Biochemist: How can a nanobody grip a site that mixes methionines and aromatic rings with polar and charged side chains? The target is a DUF3617 domain-containing protein from unclassified Betaproteobacteria.

Target sequence: MTALLLTASAPVFAVAMQPGEWEFNSTTTSPLFATAQNSVFKYCVTKQDADNPEAWMARQSEKGECKLTPGERTADSMKWKMSCPRTNLHGSGAARLTGPATLEGEMKLAGNFQGHAVQMSTRMSGKRLGPCKS

Starting nanobody: QVQLQESGGGLVQPGGSLRLSCAASGRTSGIISMSWFRQAPGKEREFVAVANWEGNRTFYADSVQGRFTVSRDDAKNTVYLQMNSLKPEDTAVYYCAIFVRYGIFGYSPYWGQGTQVTVSS

In silico complex, binder last:
Amino acid sequence: MTALLLTASAPVFAVAMQPGEWEFNSTTTSPLFATAQNSVFKYCVTKQDADNPEAWMARQSEKGECKLTPGERTADSMKWKMSCPRTNLHGSGAARLTGPATLEGEMKLAGNFQGHAVQMSTRMSGKRLGPCKS
Amino acid sequence: QVQLQESGGGLVQPGGSLRLSCAASGRTSGIISMSWFRQAPGKEREFVAVANWEGNRTFYADSVQGRFTVSRDDAKNTVYLQMNSLKPEDTAVYYCAIFVRYGIFGYSPYWGQGTQVTVSS
Repeated sequence: MTALLLTASAPVFAVAMQPGEWEFNSTTTSPLFATAQNSVFKYCVTKQDADNPEAWMARQSEKGECKLTPGERTADSMKWKMSCPRTNLHGSGAARLTGPATLEGEMKLAGNFQGHAVQMSTRMSGKRLGPCKS
Repeated sequence: QVQLQESGGGLVQPGGSLRLSCAASGRTSGIISMSWFRQAPGKEREFVAVANWEGNRTFYADSVQGRFTVSRDDAKNTVYLQMNSLKPEDTAVYYCAIFVRYGIFGYSPYWGQGTQVTVSS
């Protein structure tokens, strides 16, 4: 009789982003671009956002007409899938905290828009700067 | 949620000039760049030029460097492509594209319907 041991992988504790003003540096590459596209931007991450970043990302994705579907989550990481019907883009992403006030992430999107292959790869890092400015 | 409208295409002789416009309307907050791409019959879509919203930087494909100039009008959410010294190989459908940041980790491209540029004698 073979005993099947089911080990539940549950986080010992939930590690959330610290709320505050965060600065993100992203780099997007694609075979369609002559050069990588770089962006530096800031967000005020609220406690609500930090406690449920998947819901926050999903709300932002809906503004771009994309559906974010949460995937695996661990104590310091999360994964997701992305589907964008209007542009026929699909992909997945992952992010992890690399410290209490730092994170790294990536996302890849691919599809076929107006009959042409589109691929995009984004790499991102984030750093908390301090409290949000009012 | 963003709509793009290209205009300014047409028929022109070699050595001539055209100016394309691309106007963005709708939900335009979060735009980070506006670009031009082109596709000739039987060829892959290729990058032509980009105007980055932040930093006021521009980049060009080697094939158009020195002949094409991209500019933008922030108040109108509009980018222009001035095409000088046109050659038959510039014949293509020209597409405007924007990249809009949404959320922390994503961009969404939006493409216009395109405008035909034909360079022939």

Structural biologist: Every structure and binding effect here is computed rather than measured. Numbering runs sequentially along each chain, without an antibody scheme. Each design changes the nanobody and is compared with the parent sequence, the best so far.

Biochemist: What would you expect Arg101→Lys + Gly103→Gln to do to binding?

Structural biologist: Probably weaken it. In the parent's CDR3 loop, Arg101 rests against target Phe41 and Gly103 makes a backbone hydrogen bond to target Tyr43. The variant cannot be placed reliably, so the cause is unclear.

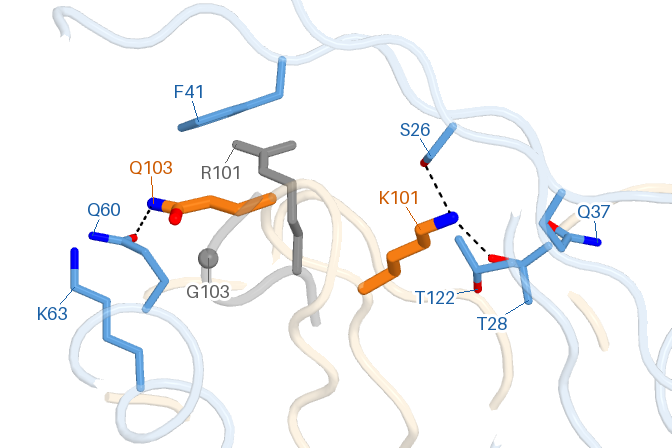
Arg101→Lys + Gly103→Gln, with old side chains gray, new ones orange, and target residues including Phe41 and Gln60 blue. In every panel, a dashed line is a polar contact in that particular model; the text goes by what most predictions agree on, which may be fewer bonds.

Biochemist: Should Phe105→Trp + Gly106→Leu go into affinity maturation?

Structural biologist: Yes; predicted binding improves, and both enter the parent sequence. Trp105 keeps phenylalanine's contacts with target Met57, Trp80, Ala95, Gly105 and Met124, adding Leu103 and Glu106. Leu106 reaches target Ser61, Gly64 and Cys66, whereas glycine only grazes target Met107. Fuller packing probably helps, though neither change can be credited alone.

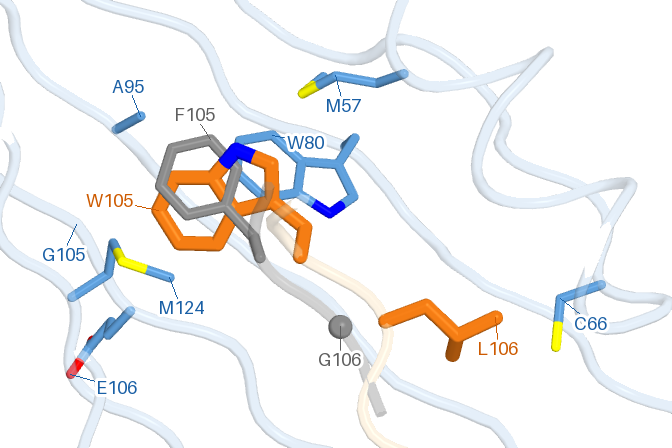
Phe105→Trp + Gly106→Leu with target Met57, Cys66, Trp80 and Met124.

Biochemist: Is binding gained or reduced with Tyr102→Phe + Gly103→Met?

Structural biologist: Greatly reduced, in the prediction. Phe102 retains target Lys63 and Gly64, and Met103 adds packing against target Trp56, Met57 and Gln60. However, binder Ser33 and Phe99 lose target Gln37, suggesting that the added bulk shifts the nanobody.

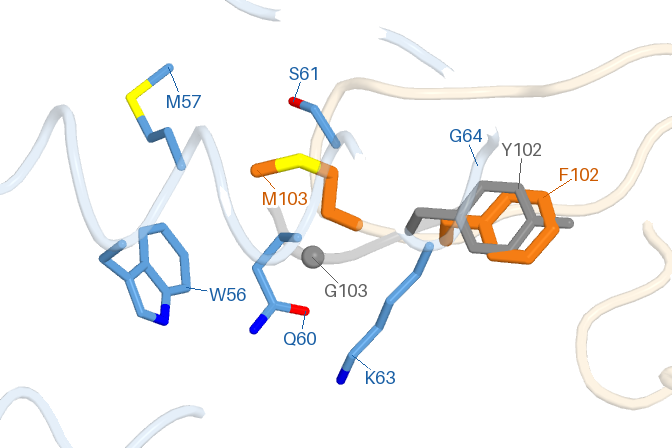
Tyr102→Phe + Gly103→Met with target Trp56, Gln60 and Lys63.

Biochemist: What might Arg27→Glu do?

Structural biologist: It is predicted to strengthen binding and is carried forward. Either side chain at this CDR1 position only brushes target Lys63, but replacing a positive charge with a negative one plausibly turns repulsion into attraction.

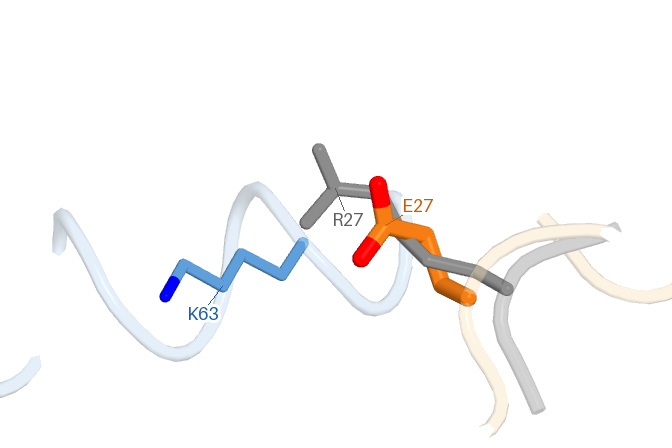
Arg27→Glu with target Lys63.

Biochemist: Should Tyr102→Arg be included?

Structural biologist: No; modelled binding falls sharply. Tyrosine lies against target Lys63 and Gly64, which arginine hardly reaches. Losing the ring and putting a positive charge near lysine may both hurt.

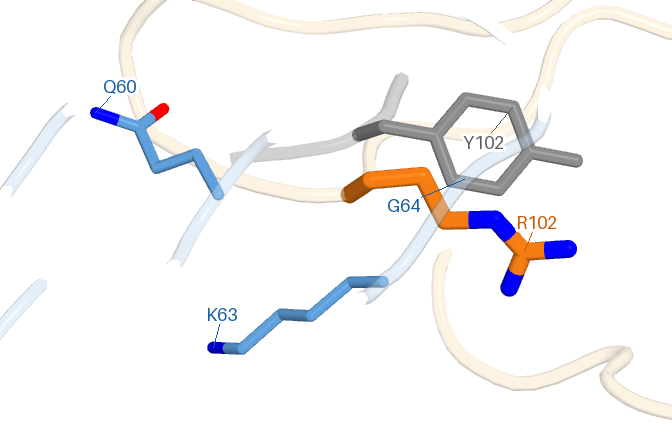
Tyr102→Arg with target Gln60, Lys63 and Gly64.

Biochemist: Does Asn52→Leu gain or lose binding?

Structural biologist: Neither; predicted binding is about the same, so the parent stays. In CDR2, asparagine skims target Thr35 and Gln37, while leucine settles against Thr35 without evident benefit.

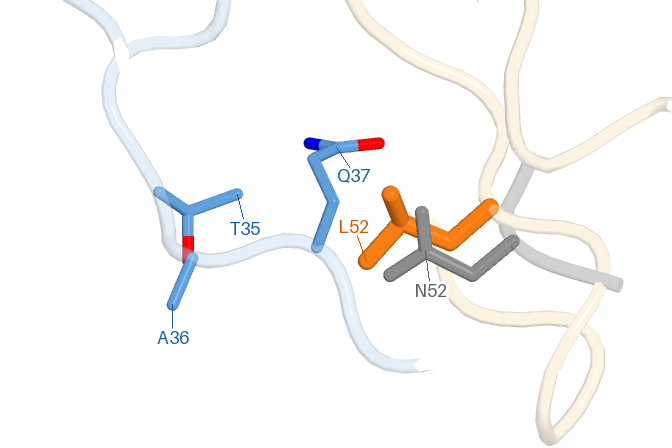
Asn52→Leu with target Thr35, Ala36 and Gln37.

Biochemist: What do you expect from Val100→Leu + Tyr102→Arg?

Structural biologist: I expect much weaker binding. Neither residue at binder position 100 engages the target consistently, and Arg102 loses target Lys63 and Gly64. Given its effect alone, the arginine could explain this.

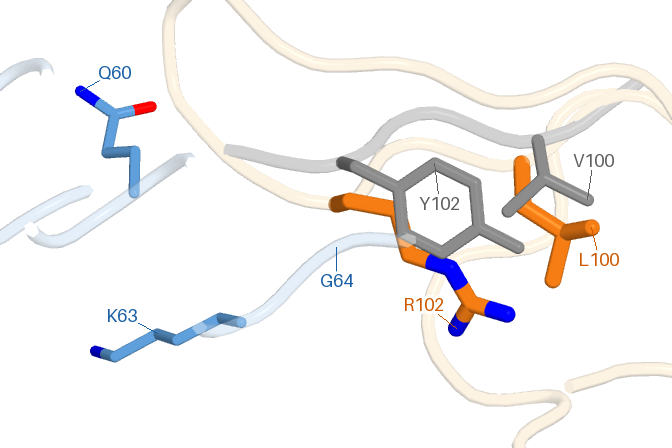
Val100→Leu + Tyr102→Arg with target Lys63 and Gly64.

Biochemist: Should Ile32→Tyr + Trp105→Asp go forward?

Structural biologist: No; predicted binding is far worse, with no dependable model of the complex. In the parent, Ile32 meets target Ser39 and Trp105 occupies a largely nonpolar pocket. Burying aspartate's charge there would probably be costly, though the tyrosine may contribute.

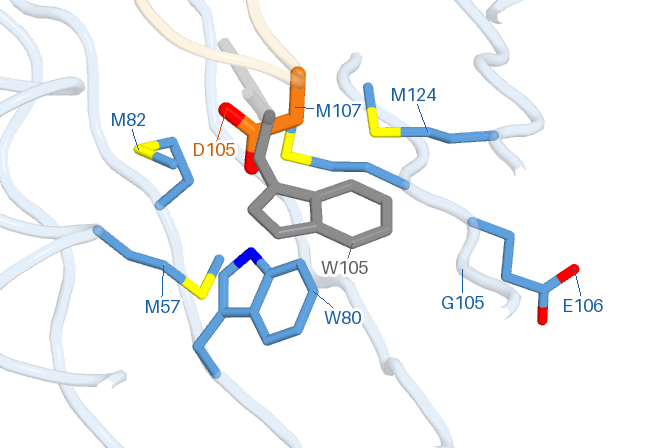
Trp105→Asp with target Met57, Trp80 and Met124.

Biochemist: Is binding gained or reduced with Trp105→Met + Ser108→Leu?

Structural biologist: It is computed to be about unchanged, so the parent stands. Met105 keeps much of tryptophan's pocket, including target Met57, Trp80 and Met124. Leu108 meets target Gly64, Cys66 and Cys84, whereas serine only skims target Leu89 and Met120. A flexible hydrophobe seems tolerable at 105, although the leucine could mask a loss.

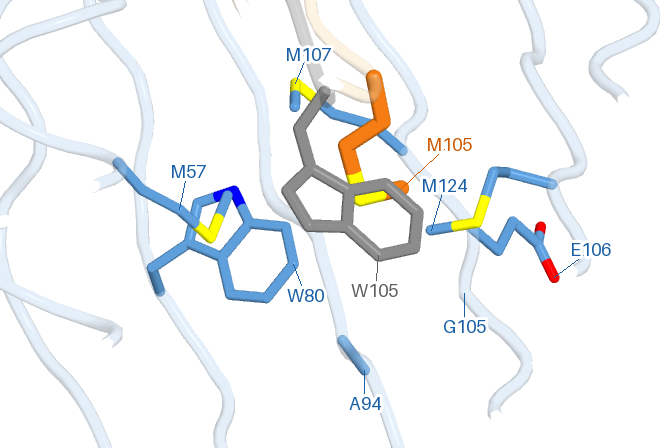
Trp105→Met with target Met57, Trp80 and Met107.

Biochemist: How would Ser33→Arg + Phe99→Tyr affect binding?

Structural biologist: The prediction is weaker binding. Arg33 keeps serine's hydrogen bond to target Gln37 and adds bonding to Thr35. Tyr99 keeps phenylalanine's packing and hydrogen-bonds to target Thr28. These bonds may not repay the cost of shedding water, and binder Trp105 loses target Leu103.

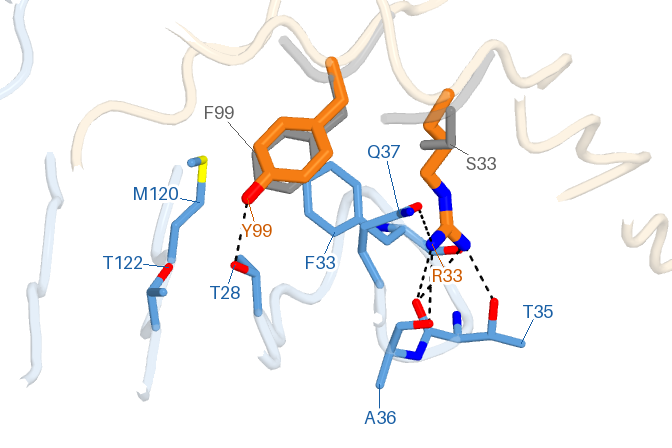
Ser33→Arg + Phe99→Tyr with target Thr28, Thr35 and Gln37.

Biochemist: Does Tyr107→Trp + Tyr110→Thr belong in affinity maturation?

Structural biologist: No; it severely undermines modelled binding. Tyr107 hydrogen-bonds to target Ser26 and contacts Thr122 and Met124, while tryptophan moves to target Thr28, Gln37 and Ser39. Thr110 trades packing against target Thr87 and Phe113 for a hydrogen bond to Arg86. Either exchange could be responsible.

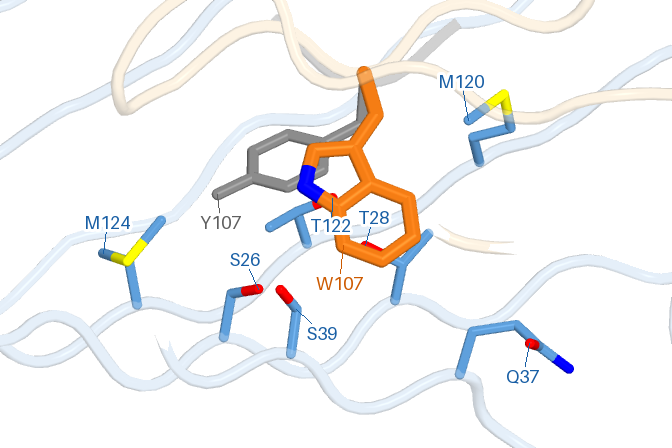
Tyr107→Trp with target Ser26, Thr28, Gln37 and Ser39.

Biochemist: Does binding rise or fall with Tyr107→Trp + Tyr110→Asn?

Structural biologist: It is predicted to fall steeply. Here Trp107 stays against target Ser26, Thr122 and Met124 but lacks the hydrogen bond, and Asn110 scarcely reaches target Arg86 and Phe113. Both Trp107 designs remove a bonded hydroxyl at 107 and a ring at 110, so those costs cannot be separated.

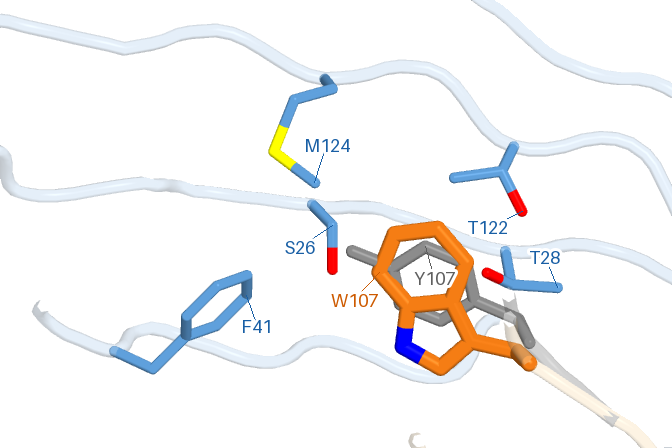
Tyr107→Trp with target Ser26, Phe41, Thr122 and Met124.

Biochemist: What would you expect from Asn52→Leu + Ser108→Leu?

Structural biologist: Stronger predicted binding, and both join the parent sequence. Leu52 rests on target Thr35 and Leu108 on target Gly64, each replacing a loosely engaged polar residue. Since Leu52 alone is neutral, the benefit probably comes from Leu108 or the combination.

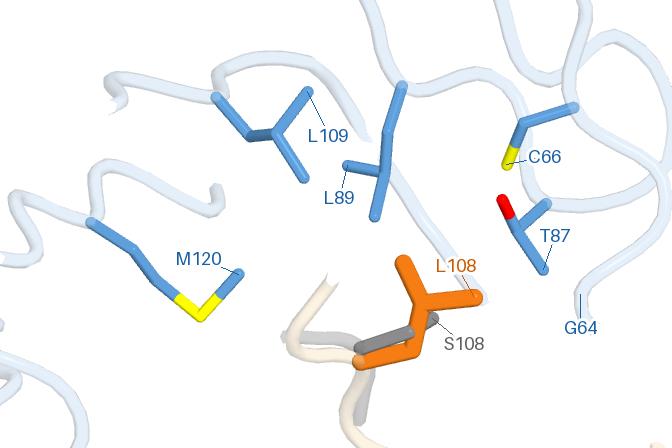
Ser108→Leu with target Gly64, Cys66 and Leu89.

Biochemist: Should Gly103→Ser be adopted?

Structural biologist: No; computed binding is much weaker. Serine presses against target Gln60, which glycine only grazes, while binder Ile32 and Leu52 lose their packing. Even a small side chain may disturb a loop shape that glycine allows.

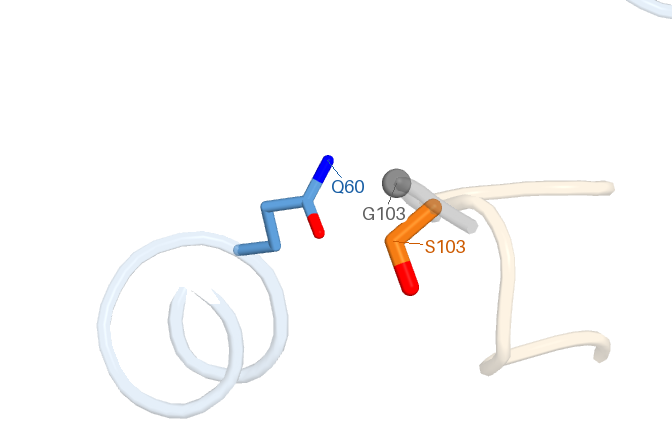
Gly103→Ser with target Gln60.

Biochemist: Is binding gained or reduced with Gly103→Tyr?

Structural biologist: Sharply reduced, in the model. Tyrosine adds packing against target Gln60 and Ser61 and hydrogen-bonds to the latter, yet binder Ile32 loses target Gln37 and binder Leu52 loses target Thr35. Again, local gains seem to compromise the fit elsewhere.

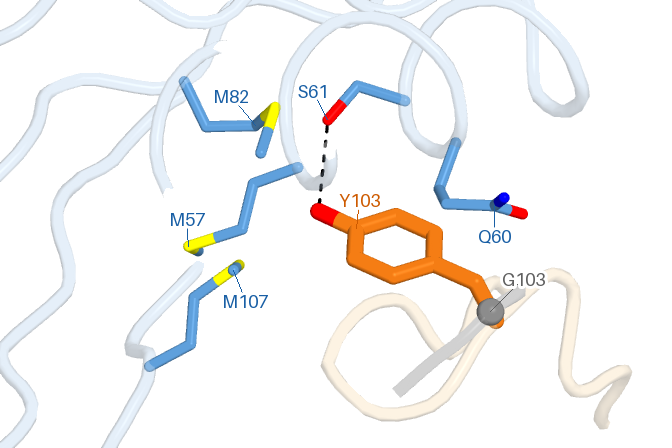
Gly103→Tyr with target Met57, Gln60 and Ser61.

Biochemist: What would Arg101→Tyr do, if anything?

Structural biologist: It is expected to weaken binding greatly. Both side chains lie against target Phe41, so that contact doesn't explain it. Binder Ile32 and Leu52 disengage from target Thr35, Gln37 and Ser39, perhaps reflecting a wider shift.

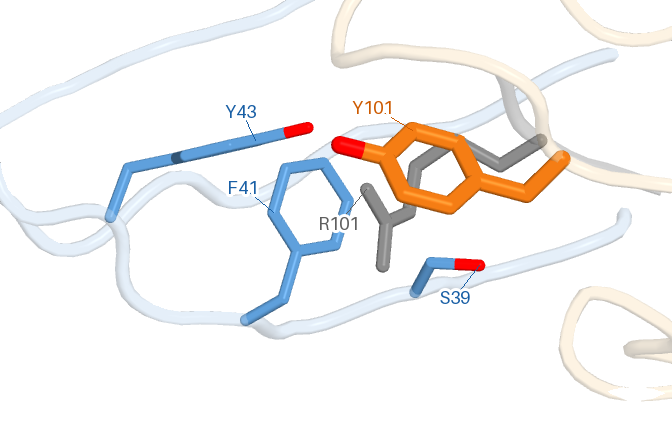
Arg101→Tyr with target Ser39, Phe41 and Tyr43.

Biochemist: Should Ile32→Val + Phe99→Thr go forward?

Structural biologist: No; predicted affinity drops heavily. Phe99 nestles among target Thr28, Phe33, Gln37 and Met120, while Ile32 meets target Gln37 and Ser39. The smaller replacements hardly reach these surfaces, probably leaving gaps.

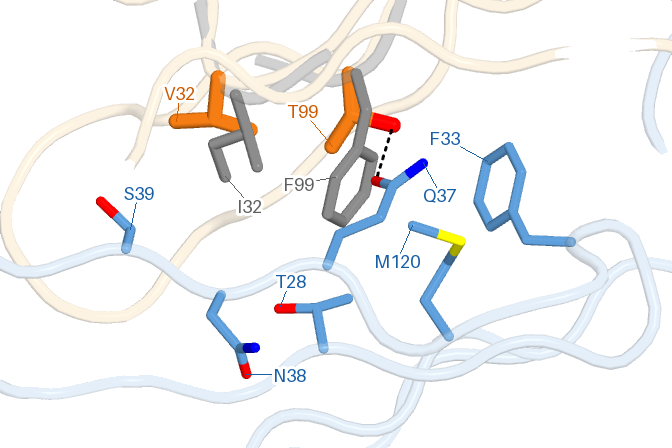
Ile32→Val + Phe99→Thr with target Phe33, Gln37, Ser39 and Met120.

Biochemist: Is binding gained or reduced with Phe99→Leu + Tyr102→Arg?

Structural biologist: Reduced, by prediction. Leu99 keeps phenylalanine's partners, and here Arg102 retains target Lys63 and Gly64, although binder Leu52 loses target Thr35. Contacts explain little, but repulsion from that lysine would fit every Arg102 design.

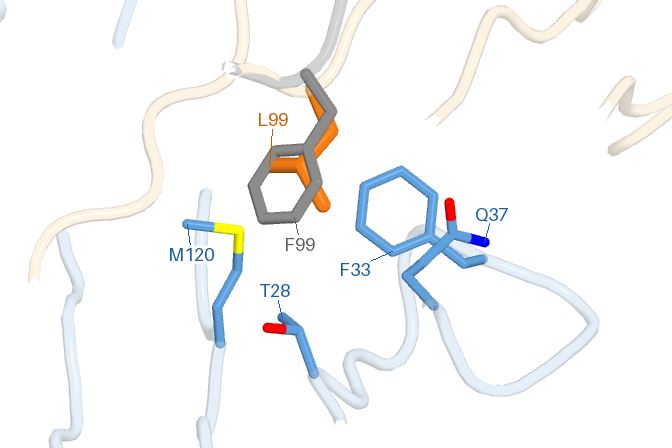
Phe99→Leu with target Thr28, Phe33, Gln37 and Met120.

Biochemist: Which design comes out best overall?

Structural biologist: The one carrying Arg27→Glu + Asn52→Leu + Phe105→Trp + Gly106→Leu + Ser108→Leu. It is predicted to bind far better than the starting nanobody, with a confidently modelled interface.

Its sequence: QVQLQESGGGLVQPGGSLRLSCAASGETSGIISMSWFRQAPGKEREFVAVALWEGNRTFYADSVQGRFTVSRDDAKNTVYLQMNSLKPEDTAVYYCAIFVRYGIWLYLPYWGQGTQVTVSS

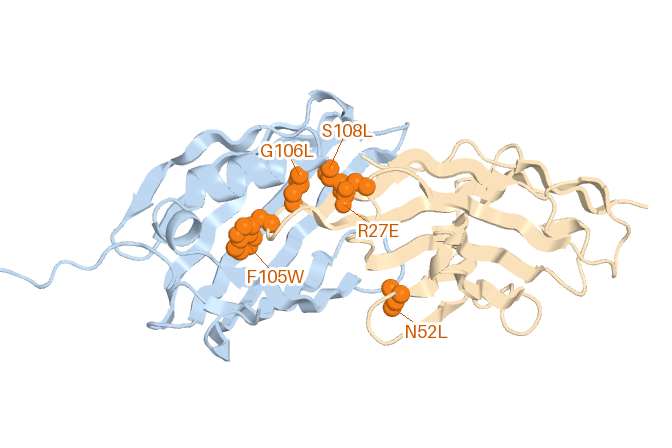
The whole final complex, with the target pale blue, the binder pale orange and side chains that differ from the start as orange spheres.

Biochemist: So what does this target want from a binder?

Structural biologist: The predictions favor an interface carried by a largely hydrophobic CDR3. Binder position 105 suits a large nonpolar side chain among target Met57, Trp80 and Met124, accompanied by leucines at 106 and 108, while the unvaried Ile104 meets target Phe24, Phe41 and Trp56. They favor keeping the binder's aromatics: Phe99 against target Phe33 and Met120, Tyr102 against target Lys63, and Tyr107 bonded to target Ser26, together with Tyr110. Binder Gly103 and Arg101 are also best retained. Outside that loop, they prefer an acidic side chain at 27, keep Ile32 and Ser33 beside target Gln37, and accept leucine at 52.

They disfavor added bulk at 103, positive charge at 102, and probably a charge at 105 or a small polar residue at 99. Extra local contacts appear to be a poor bargain when they loosen the binder's fit along target Thr35 to Ser39.